# Swaps in a helical minibinder against ErpA

The binder covers a patch of ErpA made of a short helix, a strand and the loops around them, with nonpolar side chains next to an acidic stretch. The target is the iron-sulfur cluster insertion protein of Francisella tularensis subsp. tularensis.

Target sequence: MSEVVQSVDPINFTEAASLKVKELIEEEGDNSLSLRVYITGGGCSGFQYAFAFDNEVKEDDMVITKNGVRLLVDSMSFQYLVGADVDYKDDVEGAYFVIRNPNAKTTCGCGSSFSV

Starting binder, 64 residues: SWRRRLRIALRWFLQQYRLAKAAGDRRAMRRIRRLARRFVELQEKVVPNEEFYRMVAEFYASLN

Folding the sequences together gives this model.
């Protein structure tokens, strides 16, 4: 058996984020749900990240699995998200999913907007 | 860093394809080829140069 090549996921769906998603799906009671990350307009810098739970895997979705839960990214958004982290923060300022994207030229202070 | 993003994405597509092939999952193989083609088509609109096409050709050769 060939040695397993270490997987290089195109987007880092972190331990913290995947476990939080798993918790939320279990609370909802619907194991068909996945976390969808996508890019929309309207942010401070012209584009904004958005998160949604979705029970459909579309034909143009990239599916990244961690800890038994799925991260979905459509083909258009994937172009901008390759190399980014999808993480979860729970601190004194609040609890939220966050994108860290080394490809973004500008990020406003909220961490959910970028420019290309 | 289009080169880095392309390398990361194509490596992942190849890995997914090889896993599907090892499992005998032809539907997954076709899906992965389609997704890779769409990614390449979208990238081609932004980075149409000789190095890009060479990297894409090497990727497709690796699927065989």
């Amino acid at each position: 058996m060939s040695e397993v090549v270490q997987s290089v996921d195109p987007i880092n769906f972190t331990e913290a984020a995947s476990l939080k998603v798993k918790e939320l799906i279990e609370e909802e009671g619907d194991n068909s749900l996945s976390l969808r990350v996508y890019i929309t307009g309207g942010g401070c810098s012209g584009f904004q990240y958005a998160f949604a739970f979705d029970n459909e895997v579309k034909e143009d979705d990239m599916v990244i699995t961690k800890n038994g839960v799925r991260l979905l990214v459509d083909s258009m958004s994937f172009q901008y998200l390759v190399g980014a982290d999808v993480d979860y923060k729970d601190d004194v300022e609040g609890a939220y999913f966050v994108i860290r994207n080394p490809n973004a030229k500008t990020t406003c202070g909220c961490g959910s907007s970028f420019s290309v | 860093s289009w080169r880095r993003r392309l390398r990361i994405a194509l490596r992942w597509f190849l890995q997914q394809y090889r896993l599907a092939k090892a499992a005998g999952d032809r539907r997954a193989m076709r899906r992965i080829r389609r997704l890779a083609r769409r990614f390449v088509e979208l990238q081609e609109k932004v980075v149409p140069n000789e190095e890009f096409y060479r990297m894409v050709a090497e990727f497709y050769a690796s699927l065989n």

All structures and binding effects here are computed, not measured. Each mutant is compared with the parent, the best design so far, and its swaps carry forward only where stated. Residues belong to the binder unless marked as the target's.

## I32V and L35K

Taken together, I32V and L35K appear to slightly disfavor predicted binding. In helix 2, L35 rests against target D60 and M62, while I32 has no lasting contact. Lysine may suit the methionine less than leucine does, but the mutant cannot be placed reliably.

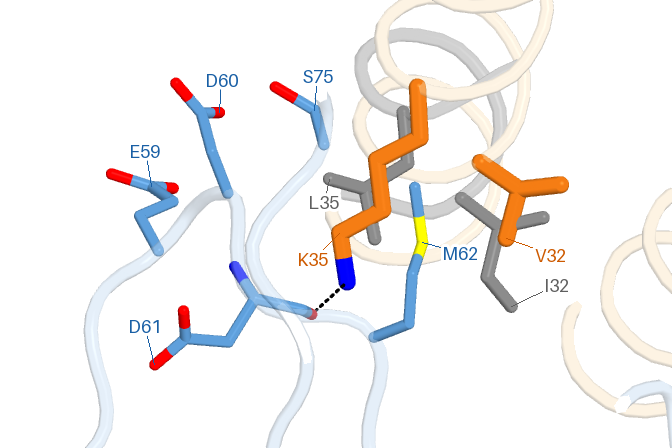
L35K and I32V with target E59, D60, D61 and M62; old side chains are gray, new ones orange and target residues blue. In every panel, a dashed line is a polar contact in that particular model; the text follows the consensus of the predictions, so the two can differ.

## L35K and V46I

The L35K/V46I mutant shows reduced predicted binding. It again replaces the leucine lying on target D60 and M62, and it enlarges V46, which has no steady partner. Its pose is uncertain, and the loss cannot be assigned to either swap.

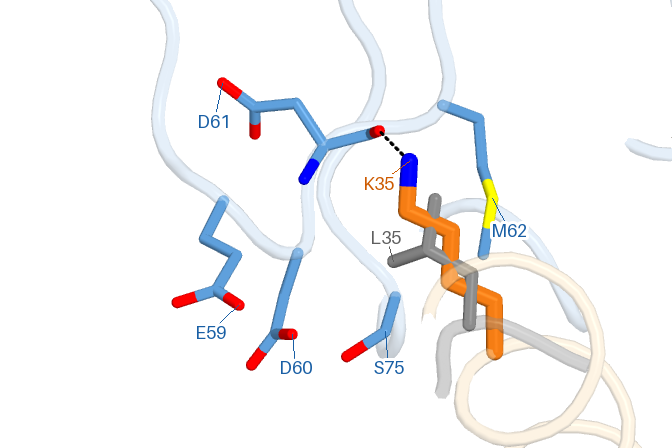
L35K with target D60, M62 and S75.

## Q15H

Q15H appears inconsequential for modelled binding. This helix 1 position trades target S7 for V8. Elsewhere, W12 reaches target V63 and I64, and R31 gains a salt bridge to target E59 as R34 loses its hydrogen bond there. These shifts may roughly cancel.

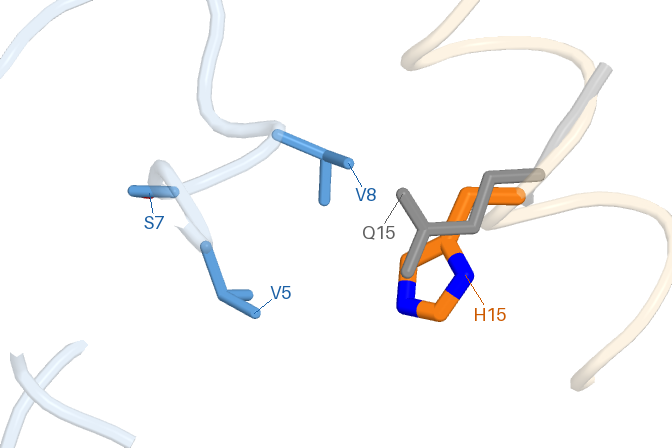
Q15H with target V5, S7 and V8.

## W12M and R38H

Think of W12M with R38H as a large downgrade to predicted binding. In the parent, W12 lies against target P10 and M62, and R38 against target S75. No dependable pose emerges for the mutant. Losing the broad aromatic ring, arginine's reach or both could be responsible.

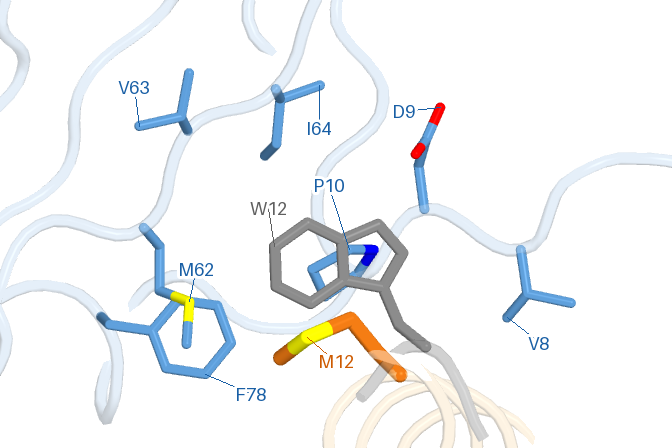
W12M with target V8, P10, M62 and F78.

## W12D and R31Y

As a pair, W12D and R31Y are predicted to strongly disfavor binding. Aspartate puts a charge where tryptophan meets nonpolar side chains, and tyrosine probably cannot reproduce R31's hydrogen bonds to the target backbone at K58, E59 and D61. Either could matter, and the new placement is unreliable.

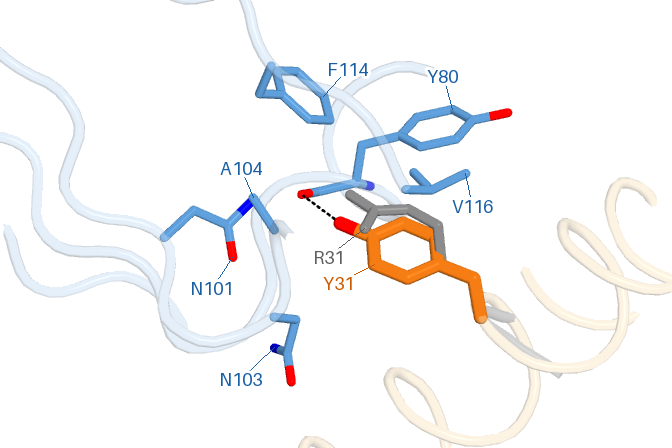
R31Y, with the old binder laid onto the new pose, and target Y80, N103, F114 and V116.

## L35K and N64Q

The L35K/N64Q mutant shows essentially unchanged predicted binding. N64, at the binder's end, makes no steady contact. Lysine at 35 therefore does not always carry a penalty, although none of the mutants bearing it settles into a trustworthy pose.

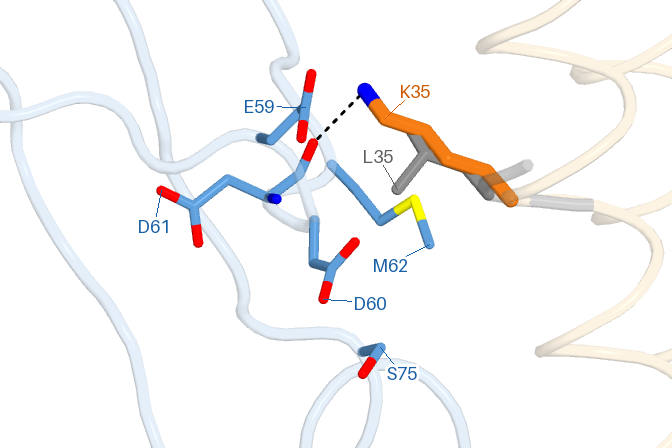
L35K with target E59, D60 and M62.

## V40I and V46K

V40I with V46K appears slightly beneficial to computed binding, and this mutant becomes the parent. Neither valine steadily touches the target, nor does I40. The longer, polar K46 hydrogen-bonds to target Q79, while Q43 loses its bond to that residue and R34 its bond to target E59. The lysine may explain the gain, but it is not tested alone.

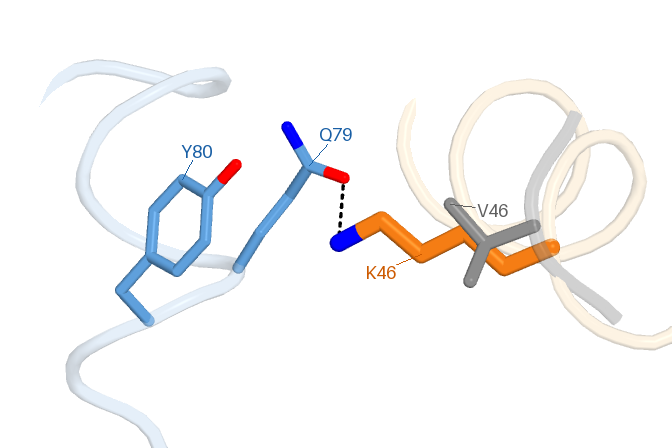
V46K with target Q79 and Y80.

## L42I

Think of L42I as a slight downgrade to expected binding. Both side chains sit on target M76 and Q79, so branching nearer the backbone may simply fit helix 2 less well. Farther off, R5 releases target N103, which bonds to the backbone of binder S1 instead.

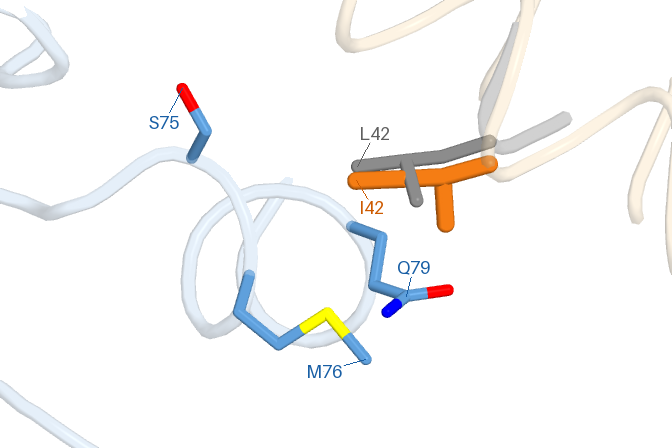
L42I with target S75, M76 and Q79.

## F39W and K46I

Taken together, F39W and K46I appear to strongly disfavor modelled binding. F39 lies against target F78, where tryptophan may be too bulky, and isoleucine cannot make K46's hydrogen bond to target Q79. With no reliable pose, both explanations remain tentative.

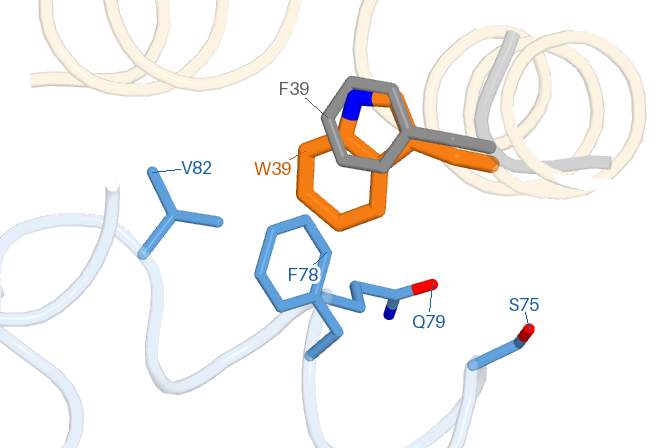
F39W with target S75, F78, Q79 and V82.

## R4G and R11H

The R4G/R11H mutant shows about the same predicted binding as the parent. R4 only grazes target G83, and glycine has no lasting contact. R11 brushes target V8, and histidine touches target Q6, S7 and V8 just as lightly. Both helix 1 arginines seem peripheral.

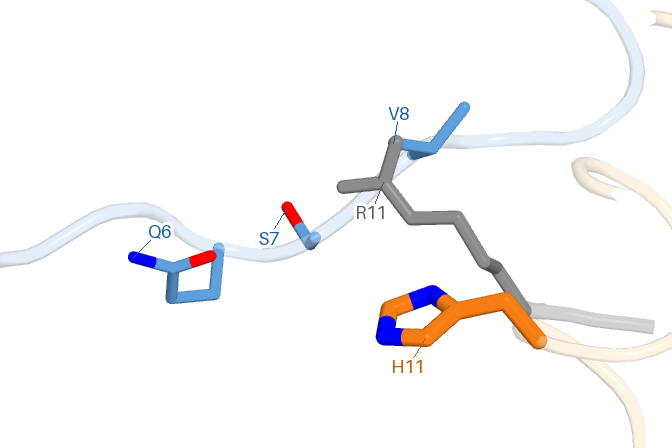
R11H with target Q6, S7 and V8.

## R11Y and R38T

R11Y with R38T appears highly detrimental to predicted binding, and the pose becomes uncertain. Threonine is short and a poor helix former, so it may be a weak substitute for R38 beside target S75. Both mutants that replace R38 fare badly, but each carries another swap.

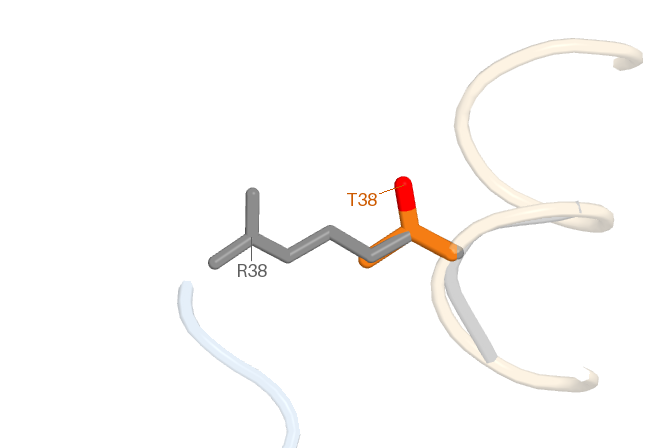
R38T, with the old binder laid onto the new pose and no target residue near enough to draw.

## L10A and W12Y

Think of L10A with W12Y as neutral for computed binding. Position 10 has no steady contact either way. In this parent, W12 spans target V8, P10, M62, V63 and I64, of which tyrosine keeps only P10. New contacts from Q15 to the target V8 backbone and from K46 to target Y80 may compensate. Set against the methionine and aspartate mutants, this suggests that an aromatic ring suits position 12.

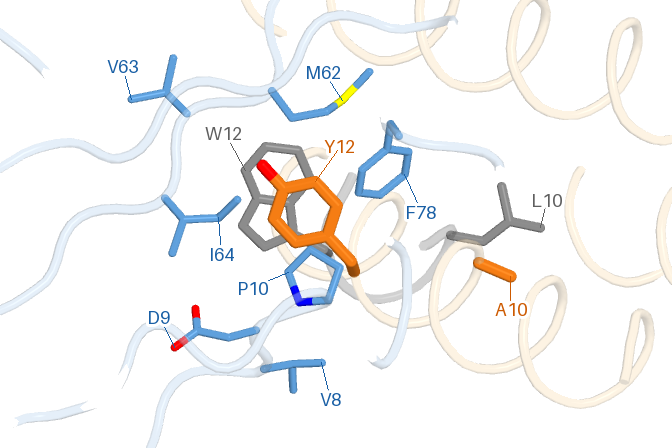
W12Y and L10A with target V8, P10, M62 and I64.

## R5A and K46M

In combination, R5A and K46M appear binding-neutral in the prediction. Alanine keeps R5's contact with target V82 but loses target N103, and methionine drops the bond to target Q79. The F39 backbone bonds to that glutamine instead, which may offset the loss.

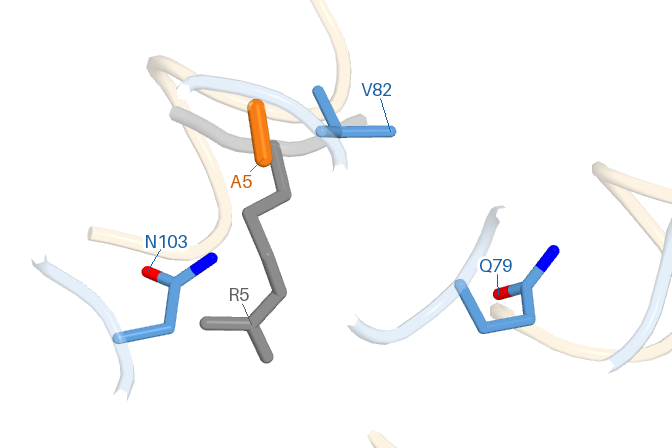
R5A with target Q79, V82 and N103.

## P48G

The P48G mutant shows improved predicted binding and becomes the parent. Neither residue at this loop position steadily contacts the target, and the only new contact is between R34 and target E59. A more flexible loop might let helix 2 settle better, but the contacts do not establish a cause.

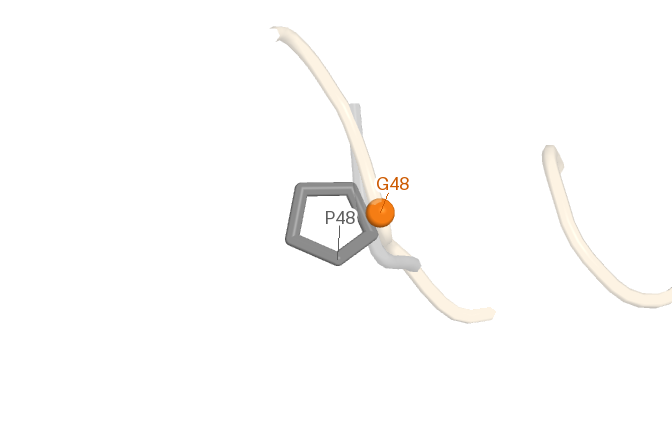
P48G, with no target residue close enough to draw.

## K21R and V47I

K21R and V47I appear inconsequential for expected binding. Both are conservative swaps without steady target contact before or after. Elsewhere, W12 picks up target I64 and Q15 reaches target V5, while R34 loses its packing against target E59 and L42 leaves target M76.

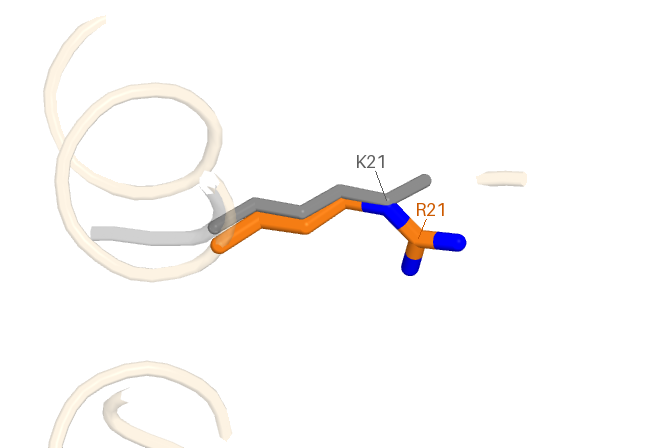
K21R, with no target residue within drawing range.

## R5H

Think of R5H as a large downgrade to predicted binding. R5 lies along target V82 and N103 and hydrogen-bonds to the latter, whereas the mutant has no convincing pose. Since alanine is tolerated here alongside K46M, a poorly fitting ring seems a likelier cause than the lost bond.

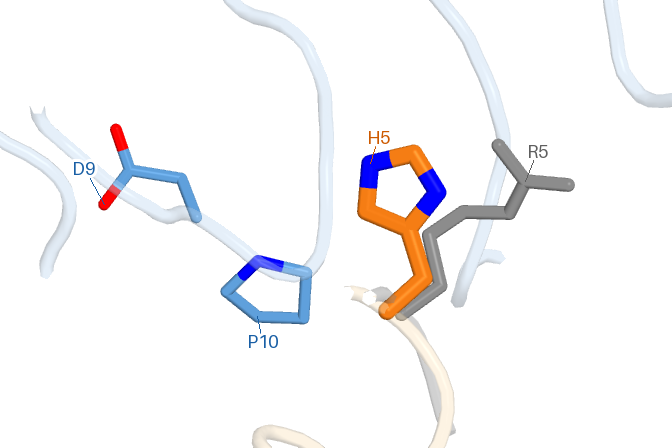
R5H, with the old binder laid onto the new pose, and target D9 and P10.

## R11E and K45E

Taken together, R11E and K45E appear to slightly favor modelled binding, and both are kept. R11's light touch on target V8 disappears, and neither glutamate makes a steady contact. The binder becomes less positively charged, but the contacts do not explain the gain.

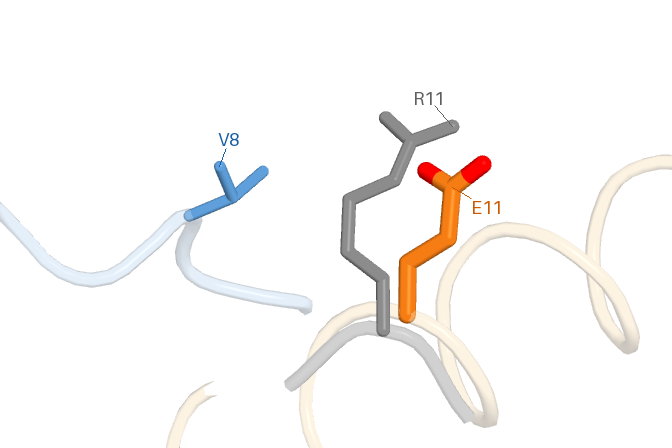
R11E with target V8.

## The design with R11E, V40I, K45E, V46K and P48G

Best design overall: SWRRRLRIALEWFLQQYRLAKAAGDRRAMRRIRRLARRFIELQEEKVGNEEFYRMVAEFYASLN

Its predicted binding is far better than that of the starting binder, and its interface is modelled with moderate confidence. Of the swapped residues, only K46 steadily contacts the target.

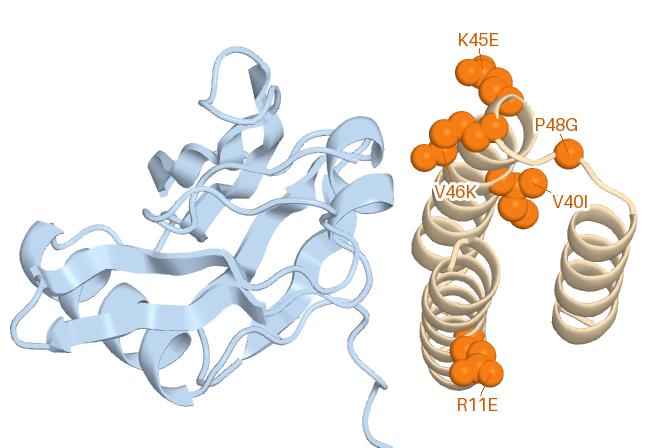
The final complex, with the target pale blue, the binder pale orange and side chains that differ from the start as orange spheres.

## What ErpA wants from a binder

The predictions favor a nonpolar center. I8 covers target P10 and V82, an aromatic residue at 12 meets target P10, F13 and L35 lie on target M62, and A9, F13 and F39 gather around target F78. Leucine is slightly preferred to isoleucine at 42, against target M76 and Q79.

Around this center, the best design uses long polar side chains. R31 bonds to the target backbone at K58 and D61, R34 forms a salt bridge with target E59, Q43 and K46 bond to target Q79, and R5 reaches target N103. Away from the contacts, the predictions favor glycine at 48 and, slightly, the pair of glutamates at 11 and 45.

The clearest thing to avoid is histidine at 5. Evidence from paired swaps also argues against nonaromatic residues at 12, tyrosine at 31, tryptophan at 39, replacing R38 and, less consistently, lysine at 35.